# Minibinder variants against an Actinomycetes cupin

The target is a cupin from Actinomycetes.

Target sequence: MAKLSKDDETARVERMTGYEGRYREADGYTIAFEKFEEGGDFTPFYQGLPDDLCQSHHWGYVVRGRLIMHTPAGDEIVEAGEAYYTAPGHTDELDPGTELVEFSPTDELARTLAVVAQNLASDAS

Starting binder: SLKNPSPARRPLLSIKLARIQYFIQRDEDTLARGLAGDKEEELRRVHAEAQAGAARLKRVLFN

In silico complex, binder last:
Amino acid sequence: MAKLSKDDETARVERMTGYEGRYREADGYTIAFEKFEEGGDFTPFYQGLPDDLCQSHHWGYVVRGRLIMHTPAGDEIVEAGEAYYTAPGHTDELDPGTELVEFSPTDELARTLAVVAQNLASDAS
Amino acid sequence: SLKNPSPARRPLLSIKLARIQYFIQRDEDTLARGLAGDKEEELRRVHAEAQAGAARLKRVLFN
């Protein structure tokens, strides 16, 4: 059994100005409690992935704020108090002040972030 | 361009750096436990790219 809370002191934490992520892995999935004090549209960061979209599966719940999934079929809005699932083929946008928990296959997250990191490492101006 | 990110873009870069750093540490832990040779080679390549990306972001955000 594994569990995670948004303030879990035993979890791995990554902090930057305007962001805090708490993570735990179980059975090939990453559990992420995230606080986005800052937010915005992450669409440009997916350039280089198939169709320039995130190809990960995500299941989650919005604790506070608002999550917007951009898809080729249109935008899908997730308000506080709603659970969600998003299929591969999306980008994301978050209102400042959003808090959520998201469950994703770890290998899919890693592949997505490897491409994002590769694009950033190319030192394009 | 990432050279001089706007004030609105800086938080997005910070968020990506945080997520990349999580996976850098995860990759290091996995390598320390050991992998099959072909999987180890691929993971070392992905890890090196993530480290380069993180270094780039740190330079933009903090220098």

The structures and binding effects described here, however plausible, are predictions rather than measurements.

## The binder's helices

Next to the starting design, the Ala50→Phe mutant is predicted to bind far better. On the binder's second helix, Ala50 only grazes target Ala117, whereas Phe50 rests against Leu113, Ala114 and Ala117. The ring probably fills a hydrophobic gap that a methyl group leaves open. This mutant becomes the incumbent, the design on which further edits are made.

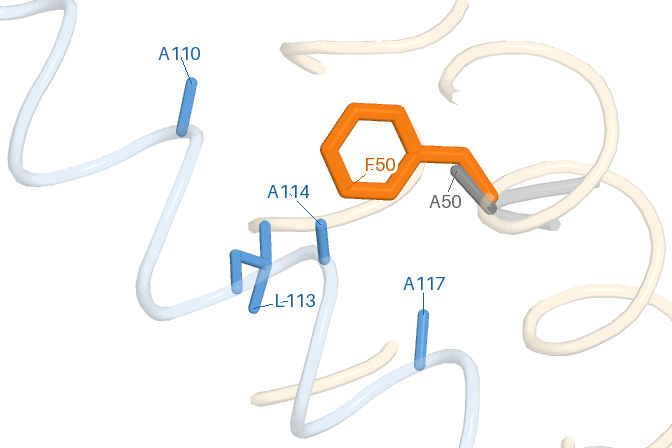
Ala50→Phe, with the old side chain in gray, the new one in orange, and target Ala110, Leu113, Ala114 and Ala117 in blue. These views use one predicted model apiece and draw its polar contacts as dashes; only those that persist from model to model count as bonds in the text.

For Leu13→Tyr + Gln25→Trp, the computed verdict is neutral. Both first-helix positions keep their target partners, Phe45 and Arg12 respectively, so the larger aromatic side chains reach nothing new. The incumbent stays.

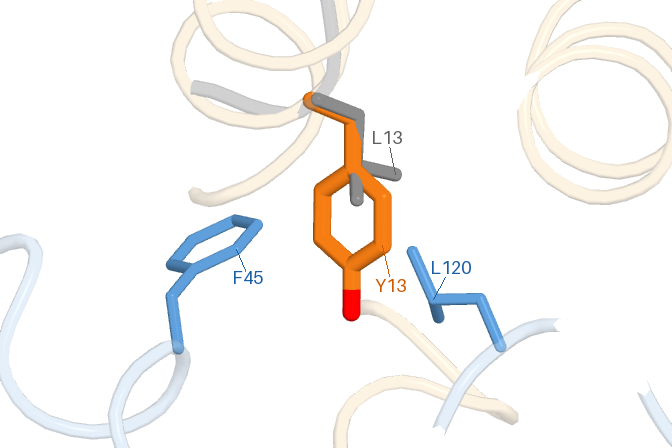
Leu13→Tyr beside target Phe45 and Leu120.

Modelling suggests that Ile20→Glu + Leu57→Asn severely hinders recognition of the target. In the incumbent, Ile20 lies against target Leu113 and Ala117, and Leu57 against Leu120; the mutant cannot be placed reliably. Burying charged or polar groups on this nonpolar surface is probably costly, though neither edit can be blamed separately. Both are dropped.

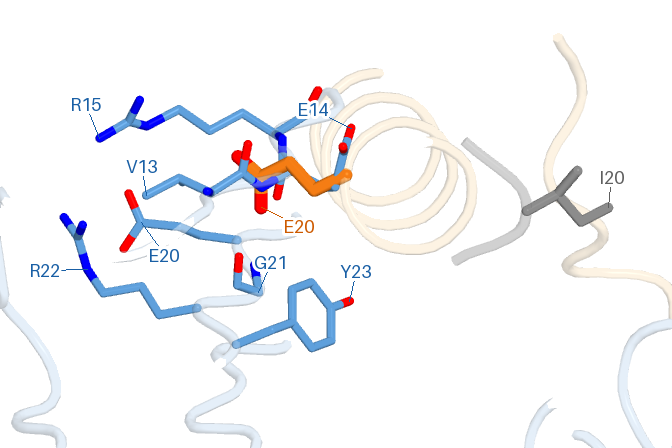
Ile20→Glu, with the mutant overlaid on the earlier design's pose and target residues including Glu14, Arg15, Arg22 and Tyr23.

Compared with the incumbent, Tyr22→Val + Phe50→Val is expected to bind worse. Binder Val22 still touches target Arg12, Glu14 and Tyr23 but lacks the tyrosine's hydrogen bond to Glu25. Binder Val50 keeps target Ala114 and Ala117 but misses Leu113. Either loss could matter, and neither edit is kept.

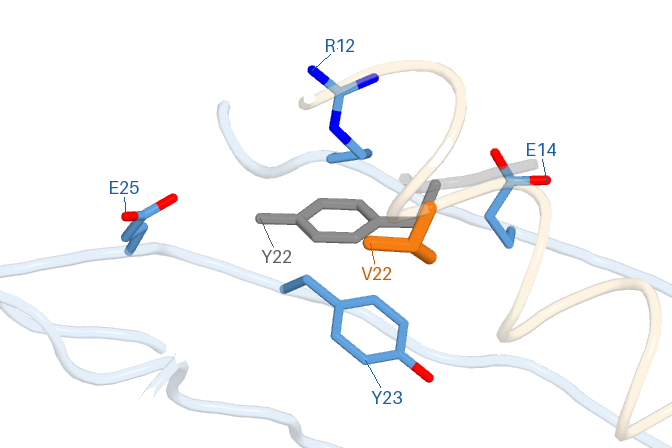
Tyr22→Val among target Arg12, Glu14, Tyr23 and Glu25.

## The target's C-terminal helix and tail

Looking at Ser1→Lys, the predicted verdict is neutral. The binder's first residue only brushes target Asp123 and Ser125 as serine, and finds no lasting partner as lysine. There seems to be little to lose at this loose end, and Ser1 stays.

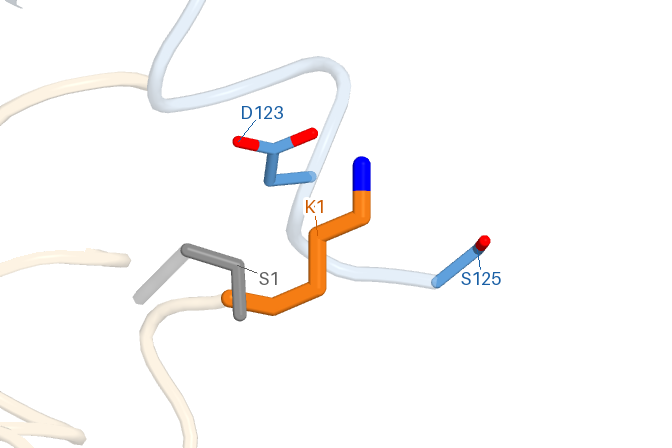
Ser1→Lys with target Asp123 and Ser125.

The model suggests that Arg56→Gln leaves recognition about the same. On the binder's second helix, glutamine gives up the salt bridge to target Asp123, keeps Leu120 and Ala121, and adds Ala124. A charge pair with a terminal loop may be worth little, since water competes for both partners. The edit is not retained.

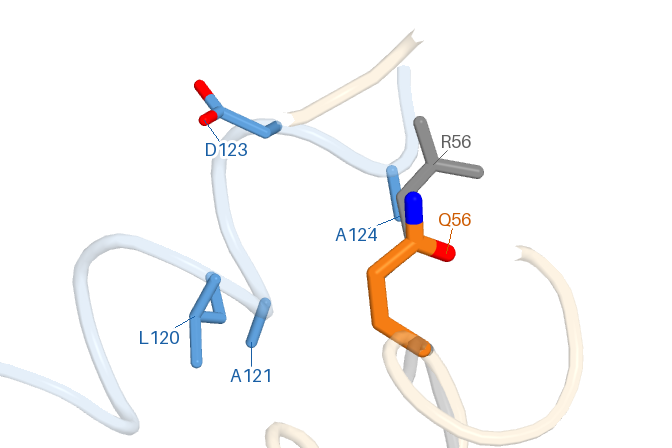
Arg56→Gln near target Leu120, Ala121, Asp123 and Ala124.

Next to the incumbent, Leu17→Ile + Phe23→Leu is predicted to bind far worse. Before the edits, binder Leu17 touches target Met16, and Phe23 nestles among Thr106, Leu109, Ala110 and Leu113. Afterward, no dependable bound arrangement emerges. Both edits preserve hydrophobicity, so shape is the likely issue, whether through the missing ring or the altered branching. The pair is set aside.

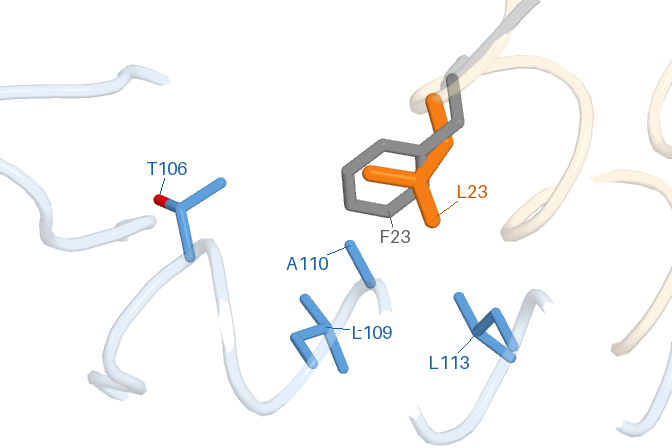
Phe23→Leu with target Thr106, Leu109, Ala110 and Leu113.

For Leu2→Arg, the computed verdict is unfavorable. Leu2 reaches from the binder's N-terminal loop to target Leu120, while arginine settles nowhere on the target. Losing that nonpolar contact apparently outweighs a new hydrogen bond from binder Arg56 to the Leu120 backbone. Leu2 remains.

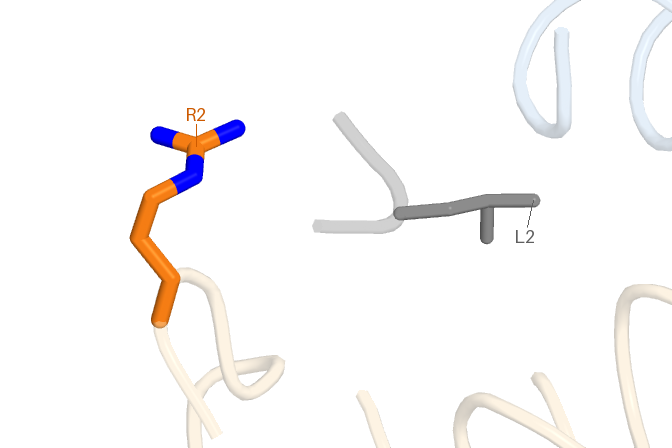
Leu2→Arg, with the old binder overlaid on the new pose and no target residue near enough to draw.

## The target's strands, aromatic patch and tail

Modelling suggests that Pro11→Phe + Gln25→Lys enhances recognition. Early in the binder's first helix, Pro11 touches only target Glu38, while Phe11 also reaches Gly18 and Phe42. Farther along, Lys25 trades glutamine's contact with target Arg12 for a salt bridge to Glu14. Broader packing, complementary charge or both may be responsible. The pair enters the incumbent.

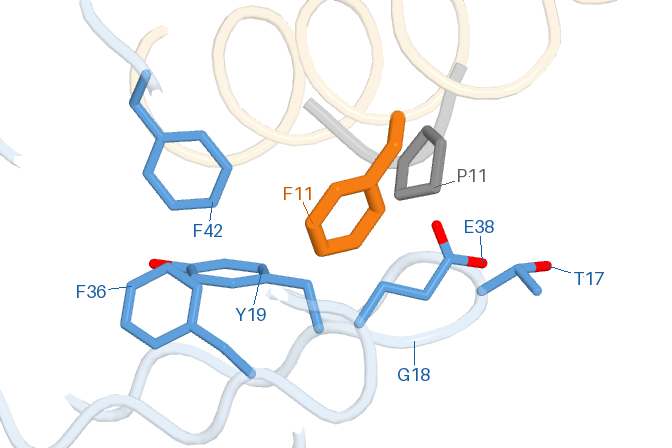
Pro11→Phe with target Gly18, Tyr19, Phe36, Glu38 and Phe42.

Against this new incumbent, Arg56→Lys is expected to bind about equally well. The binder's arginine leans on target Leu120 and Ala124, whereas lysine hydrogen-bonds to the backbone of Leu120 and Asp123. The exchange appears even, and the incumbent stands.

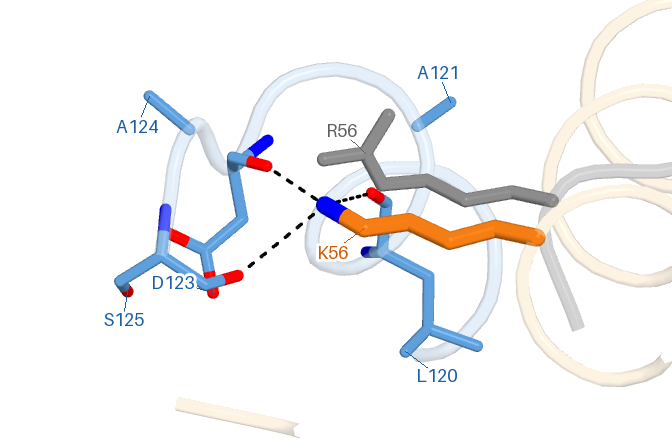
Arg56→Lys near target Leu120, Ala121, Asp123, Ala124 and Ser125.

Looking at Lys16→Ile, the predicted verdict is favorable. Binder Lys16 lies against target Phe45 and Val116; isoleucine sits against Phe42 and Phe45, and binder Leu13 regains contact with Phe45. A nonpolar side chain probably suits these rings because it covers them without drawing a charge out of water. Ile16 is carried forward.

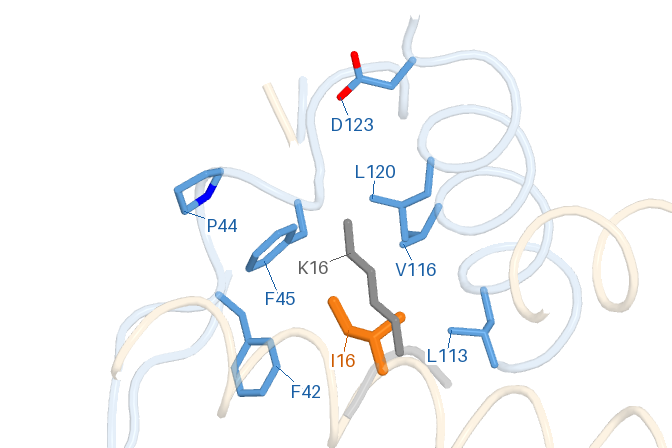
Lys16→Ile with target residues including Phe42, Phe45, Leu113 and Val116.

The model suggests that Leu12→Phe hinders recognition. Binder Leu12 covers target Gly40, Phe42 and Phe45, and phenylalanine swaps Gly40 for Tyr46. Meanwhile binder Leu13 loses Phe45, and Ile16 loses both Phe42 and Phe45. The larger ring seems to gain its reach at its neighbors' expense, and Leu12 stays.

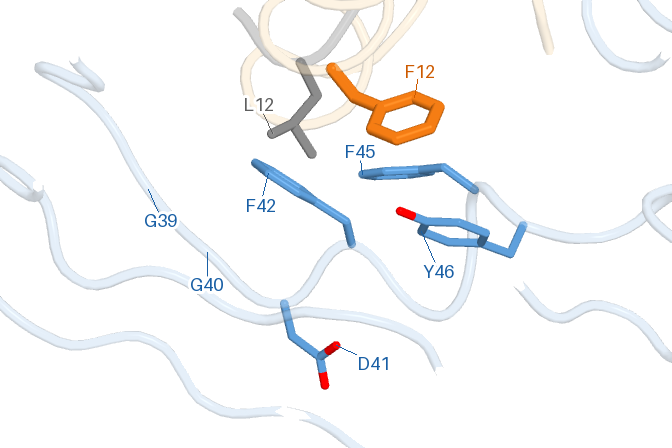
Leu12→Phe beside target Gly40, Phe42, Phe45 and Tyr46.

## Where the second helix meets the target

Next to the incumbent, Phe50→Ile is predicted to bind far worse. The binder's ring spans target Ala110, Leu113 and Ala114, but isoleucine reaches only Ala114, and binder Ile20 also loses Leu113. Hydrophobicity alone appears insufficient here without the ring's reach and flat shape. Phe50 is retained.

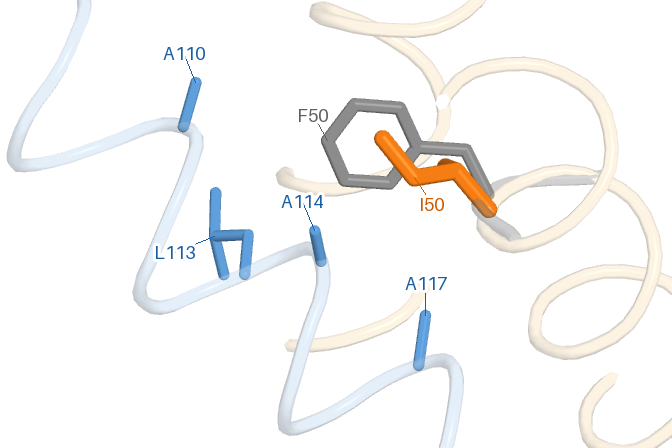
Phe50→Ile facing target Ala110, Leu113, Ala114 and Ala117.

For Glu49→Ile + Arg56→Lys, the computed verdict is favorable. Binder Glu49 only skims target Ala114, Ala117 and Gln118, whereas isoleucine settles against them. Binder Lys56, much like the arginine, touches target Leu120 and Ala121 and hydrogen-bonds to Asp123 and Ser125. Since Arg56→Lys alone is neutral on an earlier incumbent, nonpolar packing by Ile49 is the likelier cause, although it is not tested alone. Both edits are kept.

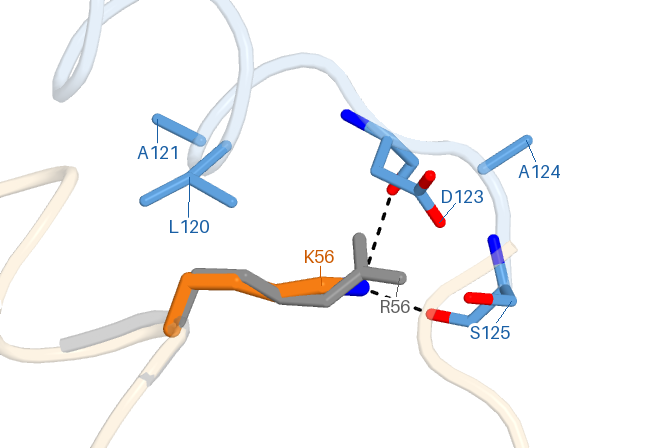
Arg56→Lys alongside target Leu120, Ala121 and tail residues Asp123 to Ser125.

## The first helix along the aromatic patch

Modelling suggests that Phe11→His + Arg19→Leu has little effect on recognition. Binder His11 keeps target Gly18 and Glu38 but loses Phe36. Binder Leu19 gives up the salt bridge to target Glu34, keeps Leu113 and adds Tyr23. The new packing may offset the losses, or each change may simply be minor. The incumbent is unchanged.

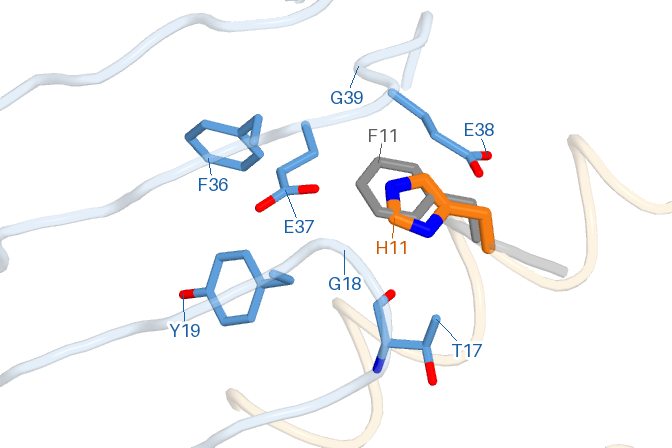
Phe11→His near target Gly18, Tyr19, Phe36 and Glu38.

Compared with the incumbent, Leu13→Ile is expected to bind worse. Either side chain touches target Phe45, so the local contacts do not explain the result. Elsewhere, binder Leu2 lets go of target Asp123 and Ser125, and Ile16 loses target Val116, which could reflect a small shift in how the binder sits. Leu13 stays.

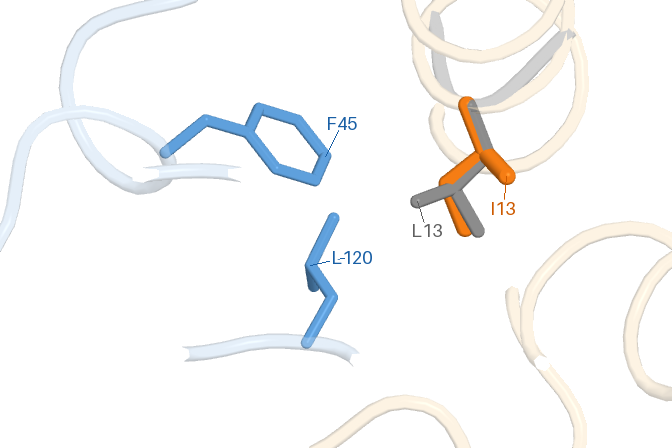
Leu13→Ile with target Phe45 and Leu120.

Looking at Ile15→Val + Ile16→Leu, the predicted verdict is neutral. Binder residue 15 still meets target Tyr19, Phe36 and Phe42, and residue 16 still meets Phe42, Phe45 and Val116. This surface seems to accept modest changes in aliphatic shape at these positions. Neither edit is adopted.

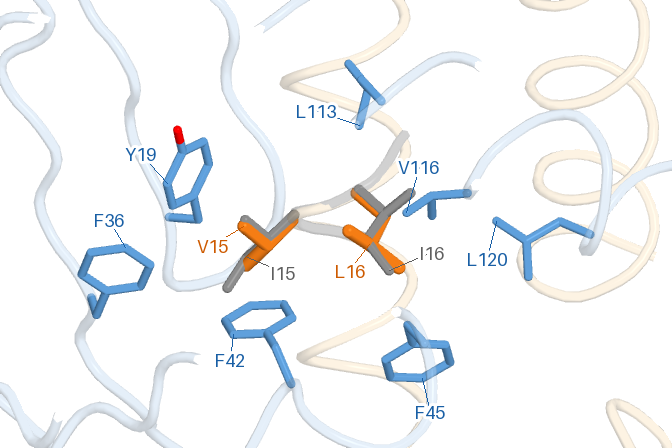
Ile15→Val + Ile16→Leu among target Tyr19, Phe36, Phe42, Phe45 and Val116.

## The binder's N-terminal loop and second helix

The model suggests that Lys3→Asn + Phe50→Val hinders recognition. Binder Lys3 makes a backbone hydrogen bond to target Ser125, while asparagine holds no stable contact. Binder Val50 touches target Ala114 and Ala117 but forfeits Ala110 and Leu113, and binder Ile20 and Ile49 also lose packing. The other replacements of Phe50 point to the missing ring, though Asn3 may contribute. Both edits are dropped.

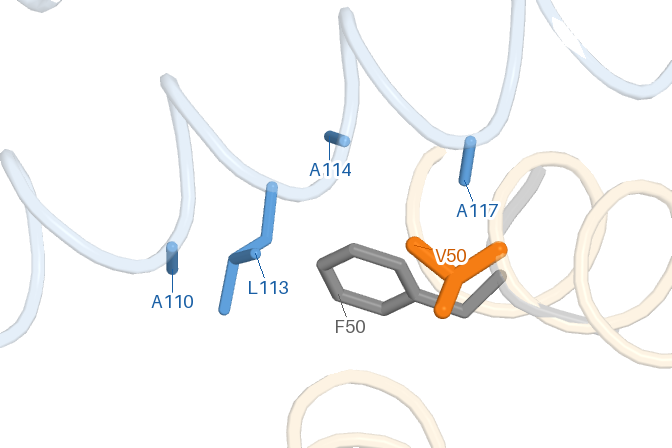
Phe50→Val opposite target Ala110, Leu113, Ala114 and Ala117.

## The whole interface

The best design of the series carries Pro11→Phe + Lys16→Ile + Gln25→Lys + Glu49→Ile + Ala50→Phe + Arg56→Lys. It is predicted to bind far better than the starting design, with a confidently modelled interface.

Final binder: SLKNPSPARRFLLSIILARIQYFIKRDEDTLARGLAGDKEEELRRVHAIFQAGAAKLKRVLFN

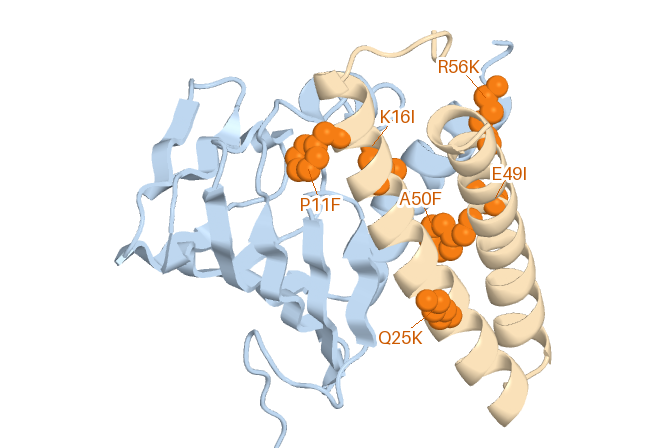
The final complex, with the target in pale blue, the binder in pale orange and the side chains that differ from the start as orange spheres.

The predictions favor close nonpolar packing along the target's helical stretch from Thr106 to Ala121. The clearest preference is for phenylalanine at binder position 50, reaching target Leu113. Binder Leu2 also matters in its own right, while the support for Ile20, Phe23, Ile49 and Leu57, and for Leu17 on target Met16, comes from paired edits.

Over target Tyr19, Phe36, Phe42 and Phe45, the predictions favor mainly aliphatic binder side chains: leucine at 12 and 13, isoleucine or valine at 15, and isoleucine or leucine at 16. A phenylalanine or histidine ring fits at 11.

Along the target's strands, binder Arg19, Lys25, Arg26 and Asp29 pair with Glu34, Glu14, Glu25 and Arg12 respectively. None of these salt bridges is tested alone, and the first appears replaceable. Binder Tyr22 is prudent to keep, whereas positions 1 and 56 tolerate the polar alternatives tried.

The predictions argue against adding charged or polar groups at the binder's nonpolar contacts, enlarging Leu12 to phenylalanine, or replacing Phe50 with an aliphatic residue. Even conservative edits at 13, 17 and 23 deserve caution, because this target appears to select for shape as well as hydrophobicity.